A cysteine flanked by an asparagine and a histidine marks the site on this target, a plasmid pRiA4b ORF-3 family protein from Parasutterella sp. It sits in a loop beside a group of helices, and the binder, a nanobody, spans both features.

Target sequence: MSSKRKATSVSLNIKEKTNNPHLWGEKMVNEFDLELFGSKNPVIWRRFLISDDCTFMEFHYALQILFDWQNCHMFCFKPERNRGNWLIADKRYEEPIDRNDIIEDAREVKLKDIFSPSRKVFFYNYDYGDNWQVKIALLHRHRKAYKGVRMSCRDGFGKAPPEDCGGLRGFQNLKNFFAGEPMEDPGVDYRYWLGLRDYETWDPYEFSVLAVDSDLMRLNRLLVEEGLYAFQKNR

Starting nanobody: QVQLQESGGGLVQAGGSLRLSCKASGIIFRPYIITWYRQAPGKERELVALIFPNGNSYTVDSVKGRFTISRDNVQNTVYLEMNNLKPEDTAVYYCNAFSIKELALYWGQGTQVTVSS

Modelled complex:
């Protein structure tokens, strides 16, 4: 049975806002489909809920957890996958490539400043060498706030590429290794490289919603209670 | 029990140099981003430099070319080399360790740097 995109979309009751202008600016919860661009066999995706009052820096940290990455490379968000001069990044260390580039600070820009009925798609680029691209597609916006929970993983499929595995091409080589298929680079021992014990397996289709959601709850506590958010906002 | 201990601060004349150290006990620094912050009296804390687990590093424009951050994973220590110090570099310098892999965040107690004119 494939759990791919079969997750029950719990349709939170979306209240009409057209009849009461005093409800403008209420916090909303965004429901995103997140897909690792170019992934296949399987298509790697996540169904993710996040408060629109969260910053793109918080979204970046959540994406690291959703895709099991280690936050050891640069990142940006941009309206299109391959090009453009506008991006949202950590302005403390992201510099313009071109004099026409506009860099907005992920620590300050909130999701509600970007996503709207006219802008439902964005892209997350992590590790400019391996060039991971995650398509961010806004599916729904919900008025109902989760009590104390600003982010939650509701569903997903496919094991994300390991950090530094060499982009989509290297990831395919890794999958071929475990499937016993011909490898582009047959000299690589991925069991050793991943540090797998003899009894451990590697399954490209595996994803644990519960484990990821638990990590997101802990991330949210770090962001709110442990001061990480305050320092990043204050520089 | 996890502790980050900064050292190497002190009083120095403008144009001088200091090397700050941040040494960890109770954790291994390898999976952590280590960041130096500073806070002058009456000011907000500000980022000065950071170093990723893979050794890539960044310094803010105001100290670029003067400060260098480095890490020694064997000694479990991160350094901030500060050269050509200016009075505006006067602050308490704090070490911070953050890892998404460990889902953990730690702060040191700080070390005072004072640069006299």
């Amino acid at each position: 049975m494939s759990s791919k995109r079969k997750a029950t979309s719990v349709s939170l009751n979306i209240k009409e806002k057209t009849n009461n202008p005093h409800l403008w600016g209420e916090k909303m919860v965004n429901e995103f489909d997140l897909e690792l661009f170019g992934s296949k066999n399987p298509v790697i995706w996540r169904r993710f809920l996040i408060s629109d009052d969260c910053t793109f820096m918080e979204f970046h940290y959540a994406l690291q957890i959703l895709f099991d990455w280690q936050n050891c490379h640069m990142f940006c968000f941009k309206p299109e996958r391959n090009r453009g001069n506008w991006l949202i990044a950590d302005k403390r260390y992201e510099e313009p490539i071109d004099r026409n580039d506009i860099i907005e600070d992920a620590r300050e820009v909130k999701l509600k400043d970007i996503f709207s009925p006219s802008r439902k798609v964005f892209f997350y680029n992590y590790d400019y060498g391996d060039n991971w691209q995650v398509k961010i597609a806004l599916l729904h916006r919900h008025r109902k706030a989760y009590k104390g929970v600003r982010m939650s993983c509701r569903d997903g499929f496919g094991k994300a590429p390991p950090e530094d595995c060499g982009g989509l091409r290297g990831f395919q080589n890794l999958k071929n290794f475990f499937a016993g298929e011909p490898m582009e680079d047959p000299g690589v021992d991925y069991r050793y490289w991943l540090g797998l014990r003899d009894y451990e397996t590697w399954d490209p289709y595996e994803f644990s919603v519960l484990a990821v959601d638990s990590d997101l709850m802990r991330l949210n506590r770090l962001l709110v209670e442990e001061g990480l958010y305050a320092f990043q906002k204050n520089r | 029990q996890v502790q980050l201990q900064e050292s190497g601060g002190g009083l120095v004349q403008a144009g001088g140099s200091l090397r700050l150290s941040c040494k960890a006990s109770g954790i291994i620094f390898r999976p952590y981003i280590i960041t130096w912050y500073r806070q002058a009296p009456g000011k907000e804390r500000e980022l000065v430099a950071l170093i990723f687990p893979n050794g890539n590093s960044y310094t803010v424009d105001s100290v670029k070319g003067r400060f260098t951050i480095s890490r020694d994973n064997v000694q479990n220590t991160v350094y901030l080399e500060m050269n050509n110090l200016k009075p505006e570099d006067t602050a308490v310098y704090y070490c911070n360790a953050f890892s998404i892999k460990e889902l953990a965040l730690y702060w040191g107690q700080g070390t005072q740097v004072t640069v006299s004119s």

Numbering runs sequentially along each chain, without an antibody scheme. All structures and binding effects here are computed from modelled interfaces, not measured.

At the start, the binder's CDR2 lies against target C72 and Y93. CDR3 reaches the helices around target Y61 and L219, while framework residues cover target F231. Each round edits the running best and is compared with it.

## Round 1: position 33

Is predicted binding stronger or weaker with I33→N? Stronger, and this becomes the running best.

In CDR1, I33 only grazes target N71, whereas N33 hydrogen-bonds to its backbone. Binder F52 also picks up target H73. A likely reading is that a polar side chain suits this edge of the loop better than a purely hydrocarbon one.

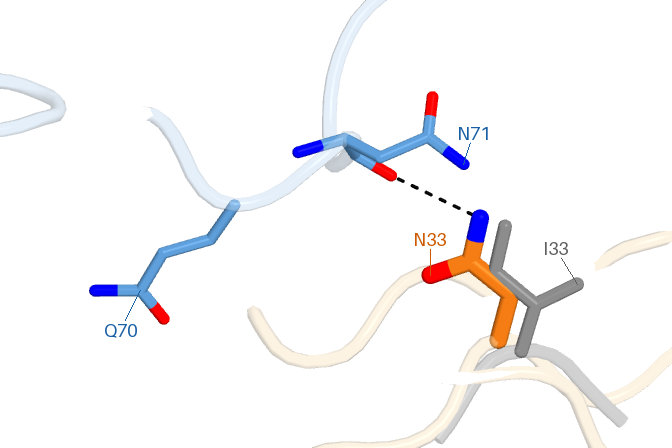
I33→N beside target Q70 and N71, with the old side chain gray, the new one orange and target residues blue. Throughout, dashed lines are the polar contacts of just the one model drawn; a bond that most other predictions lack is treated as absent in the text.

## Round 2: position 52

Does F52→M hurt predicted binding? No, it is essentially neutral, and the running best keeps F52.

The CDR2 phenylalanine rests against target N71, C72 and H73. Methionine holds C72 and H73 but lets go of N71. Elsewhere, binder N54 settles against C72 and binder Y37 loses a hydrogen bond to target R92. In this setting, a flexible hydrophobic chain seems able to replace the ring.

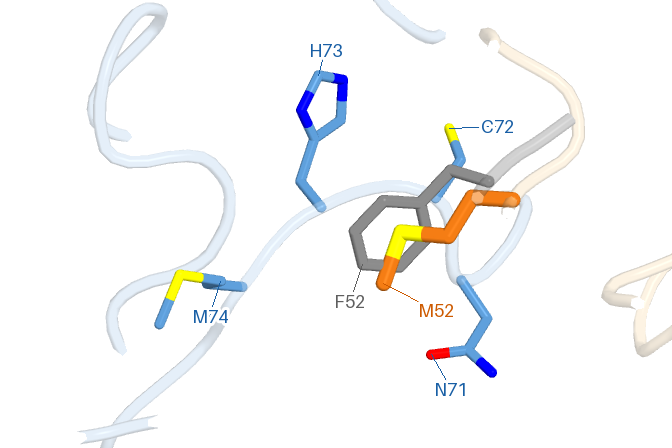
F52→M with target N71, C72, H73 and M74.

## Round 3: position 56

What does N56→S do to modelled binding? There is no meaningful shift, so N56 stays.

This CDR2 asparagine just brushes target H73, and the shorter serine has no lasting contact. There was probably little to lose.

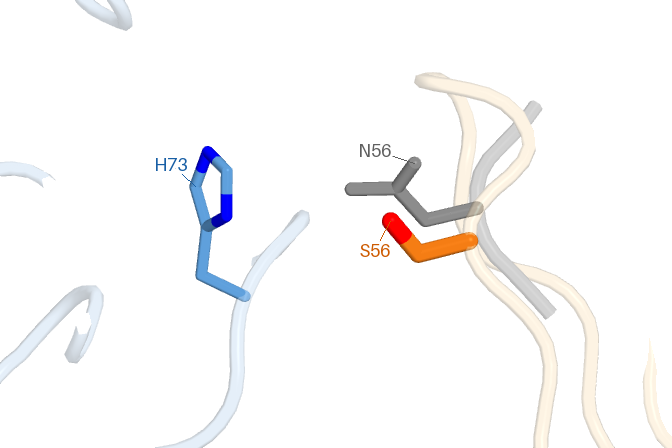
N56→S near target H73.

## Round 4: positions 100 and 105

Does I100→S/L105→I improve predicted binding? No, it makes it far worse, and both edits are dropped.

In CDR3, I100 nestles among target Y61, Q64, I65, Q70 and N71, where helix meets loop. Serine is too small to do more than skim that surface. Position 105 makes only faint contact as either leucine or isoleucine. Lost packing at 100 is the likelier cause, although the edits are not separated.

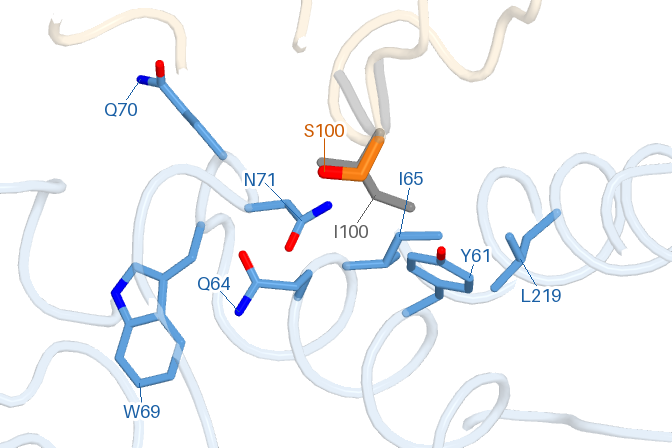
I100→S among target Y61, Q64, I65, Q70 and N71.

## Round 5: positions 54 and 98

For predicted binding, is N54→H/F98→Y an upgrade or a downgrade? A downgrade, so the running best stands.

In CDR2, H54 lies against target C72 and H73, which N54 only grazes in the running best. In CDR3, F98 leans on target Y61, but Y98, with its added hydroxyl, meets L228 instead. Binder F52 also loses target N71, and I100 loses Q70. The larger side chains may unsettle their neighbours, though neither can be blamed alone.

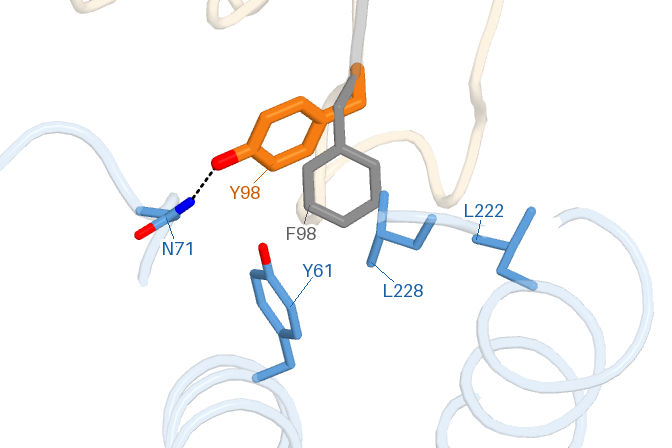
F98→Y with target Y61, N71, L222 and L228.

## Round 6: position 34

Does the I34→T variant come out stronger or weaker in the prediction? Neither; it is about equal, and I34 remains.

This CDR1 position has no steady contact with the target in either form. Threonine keeps isoleucine's branched shape, which may be why the added polarity is tolerated.

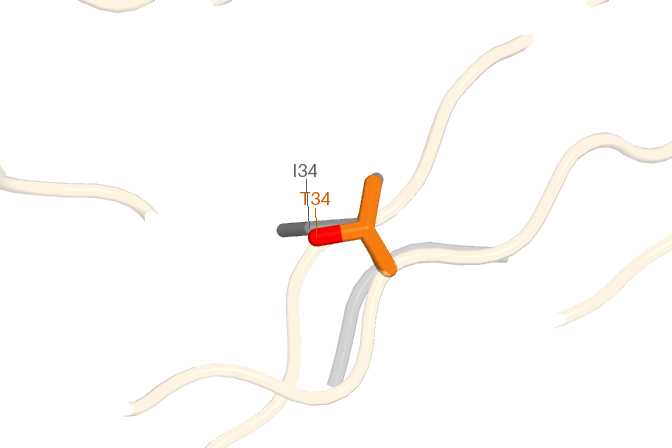
I34→T, with no target residue close enough to draw.

## Round 7: positions 103 and 104

Is L103→N/A104→L expected to hurt binding? Yes, badly, and the pair is discarded.

Binder L103 in CDR3 lies along a target helix, against D215, R218 and L219. Asparagine still meets R218 and L219 and hydrogen-bonds to the backbone of D215. Position 104 hardly reaches target L222 as either alanine or leucine. An amide may be a poor substitute for leucine on this partly hydrophobic surface, even with a hydrogen bond, but extra bulk at 104 could also contribute.

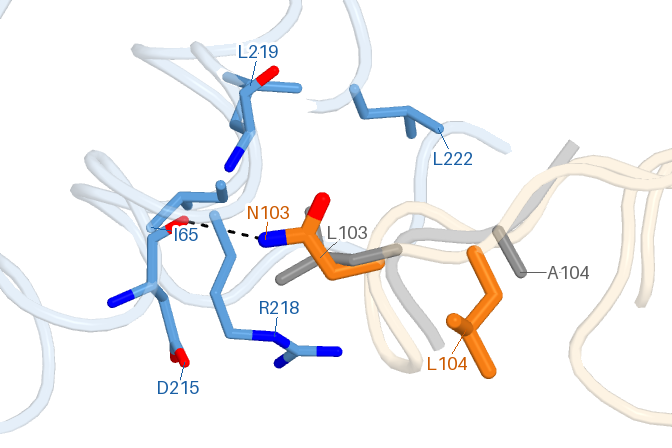
L103→N/A104→L beside target I65, D215, R218, L219 and L222.

## Round 8: position 33

What is the predicted outcome of N33→T? No real change, and N33 is retained.

Threonine gives up the hydrogen bond to the backbone of target N71 and only brushes that residue. This refines round 1: the bond is evidently dispensable, and what the position seems to prefer is a small polar side chain.

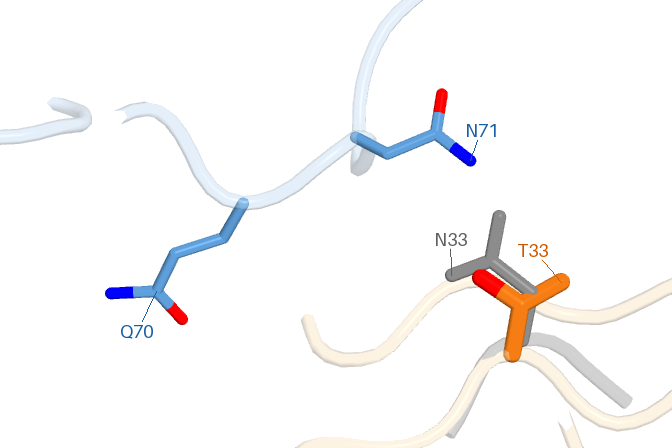
N33→T beside target Q70 and N71.

## Round 9: positions 100 and 101

Does I100→H/K101→R improve modelled binding? No, it weakens it, and neither edit is kept.

H100 touches the same target residues as isoleucine and adds a hydrogen bond to the backbone of Y61. Next to it in CDR3, K101 has a salt bridge with target D68, which R101 trades for hydrogen bonding and packing with Q70. Burying a polar ring near target I65, or losing the charge pair, could outweigh the new bonds.

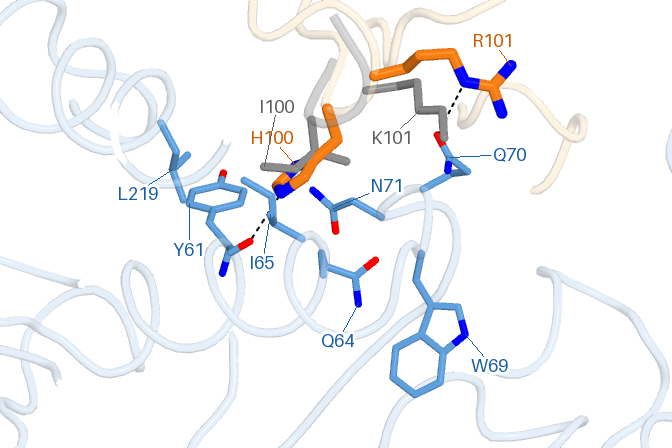
I100→H/K101→R with target Y61, Q64, I65, Q70 and N71.

## Round 10: positions 53 and 58

Is P53→M/Y58→M a predicted upgrade or downgrade? An upgrade, and both edits join N33 in the running best.

In CDR2, P53 sits against target C72, while the longer M53 reaches Q70 and binder N54 closes onto C72. Y58 only skims target Y93, but M58 settles against both Y93 and M74. Flexible, nonpolar methionines may follow this uneven surface better than rigid rings do. The credit belongs to the pair.

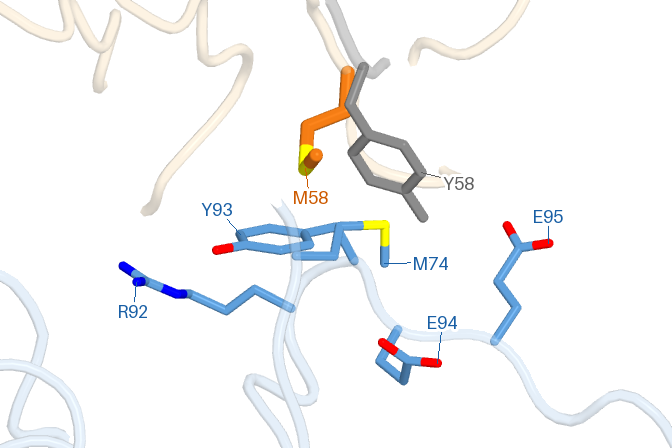
Y58→M with target M74, R92, Y93, E94 and E95.

## Round 11: positions 54 and 56

Should binding be stronger or weaker with N54→S/N56→S? Weaker, by prediction, so both asparagines stay.

Binder N54 now packs against target C72 and hydrogen-bonds to its backbone, whereas S54 scarcely reaches it. S56 loses only glancing contacts with C72 and H73. Since N56→S was neutral in round 3, position 54 is the stronger suspect, though the background has changed.

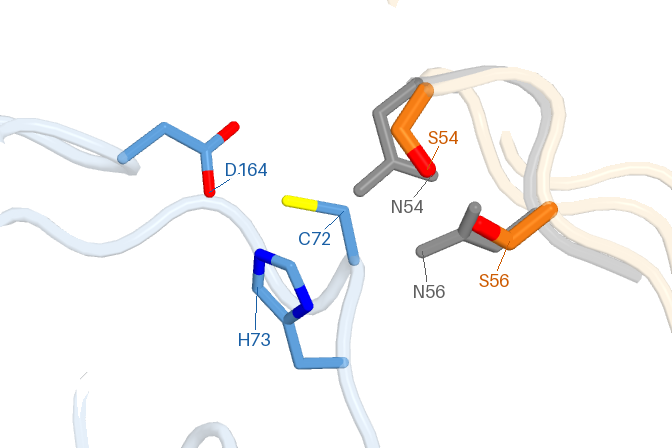
N54→S/N56→S near target C72, H73 and D164.

## Round 12: positions 54 and 58

Does N54→S/M58→Y harm modelled binding? Yes, it suffers, and the running best is unchanged.

S54 again loses its hold on target C72. The restored Y58 meets target Y93 but misses M74, which methionine reaches. Either loss could matter, so this round cannot tell us how much M58 contributed in round 10.

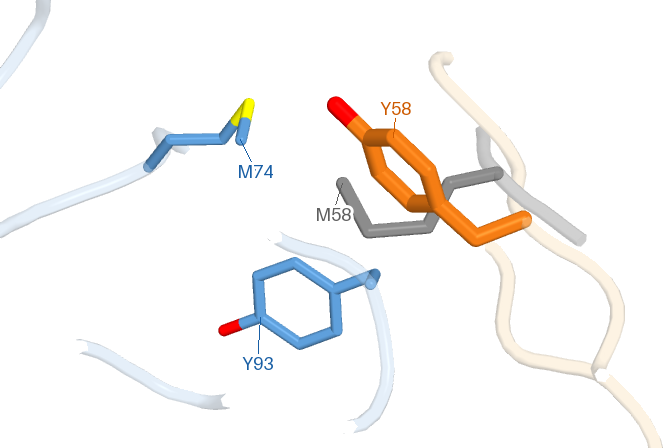
M58→Y with target M74 and Y93.

## Round 13: position 52

What does F52→M do to predicted binding in the present running best? It reduces it, and F52 stays.

Binder F52 covers target C72 and H73. Methionine keeps C72 but exchanges H73 for Y93, and binder M58 loses target M74. The same edit was neutral in round 2, so the ring may matter more once positions 53 and 58 are flexible. A tolerated edit needs rechecking when its neighbours change.

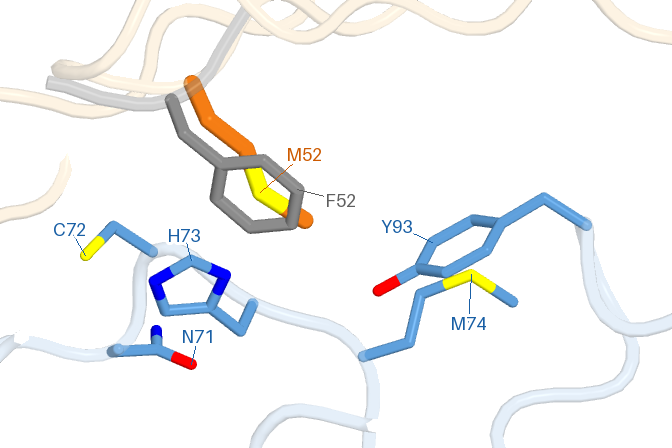
F52→M with target N71, C72, H73, M74 and Y93.

## Round 14: position 103

Is L103→H predicted to improve binding? No, it makes it worse, and leucine is kept.

Histidine stays against target D215 and R218 but loses L219, the hydrophobic member of that patch. This single edit supports the inference from round 7 that the helix prefers a nonpolar partner here.

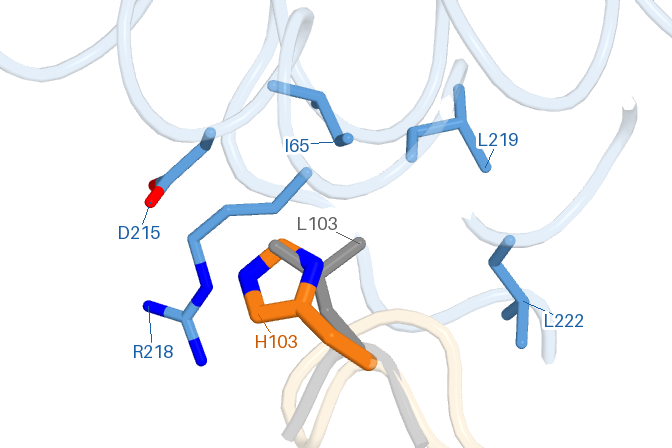
L103→H with target I65, D215, R218, L219 and L222.

## Round 15: positions 29 and 56

For modelled binding, is F29→S/N56→S an upgrade or a downgrade? A large downgrade, and it is not carried forward.

Position 29 in CDR1 has no steady target contact before or after, and N56 has only faint ones with target C72 and H73 to lose. Those direct contacts do not explain the result. Elsewhere, binder M53 leaves target Q70, N54 loses its packing on C72, and binder K64 loses a salt bridge with target E95. F29 may support the nanobody's loops, but it is not tested alone.

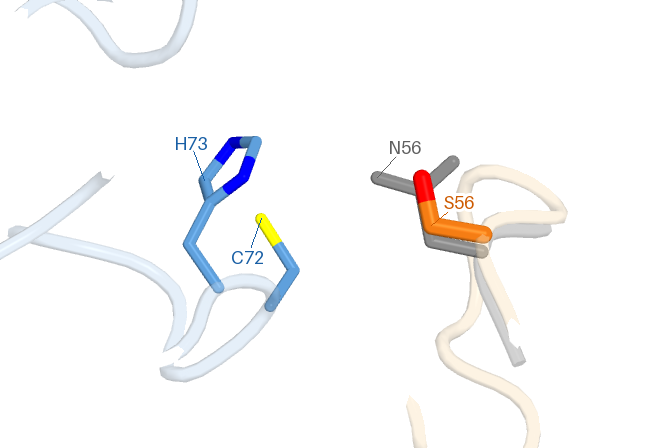
N56→S near target C72 and H73.

## Round 16: positions 52 and 54

Is predicted binding stronger or weaker with F52→M/N54→S? Much weaker, so the running best holds.

M52 again exchanges target H73 for Y93. Binder M58 loses target M74, and I100 loses I65. The drop exceeds that of F52→M alone, suggesting that serine adds a cost. Yet S54 keeps both the packing and the backbone hydrogen bond with target C72 here, so the loss of that bond cannot be the whole explanation for rounds 11 and 12.

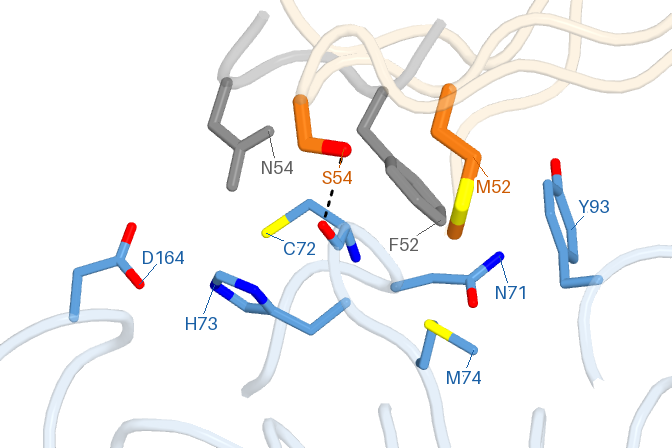
F52→M/N54→S with target N71, C72, H73, M74 and Y93.

## The resulting design

The best design overall comes from round 10 and carries I33→N/P53→M/Y58→M. It is predicted to bind far better than the starting nanobody, with a confidently modelled interface.

Final sequence: QVQLQESGGGLVQAGGSLRLSCKASGIIFRPYNITWYRQAPGKERELVALIFMNGNSMTVDSVKGRFTISRDNVQNTVYLEMNNLKPEDTAVYYCNAFSIKELALYWGQGTQVTVSS

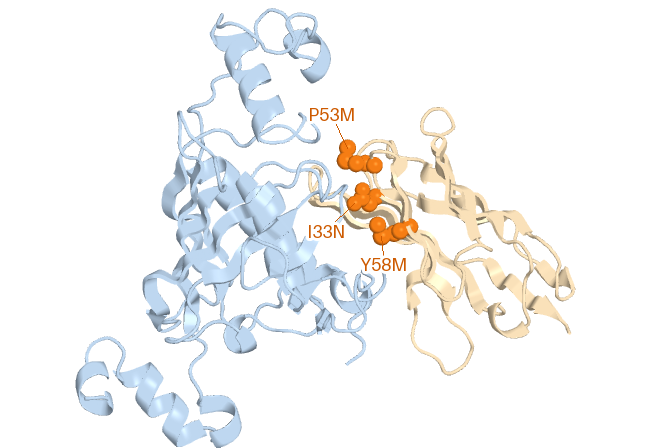
The final complex, with the target pale blue, the binder pale orange and side chains that differ from the start as orange spheres.

## What this target wants

Along the target loop from Q70 to M74, the predictions favor a small polar binder residue at 33, phenylalanine at 52 and asparagine at 54. They favor methionines at 53 and 58 as a pair, reaching target Q70, M74 and Y93.

On the helices, they favor a hydrophobic CDR3. The clearest case is leucine at 103 against target L219. Paired edits also point toward keeping F98 and I100 by target Y61. Framework Y37 and W107 cover target F231, and L47 and L50 meet R92 and Y93, though none of these is varied.

The predictions argue against polar replacements at 100 and 103, even ones that add a hydrogen bond, and against serine at 54 or methionine at 52 in the final CDR2. They also suggest caution with F29, which may matter without touching the target.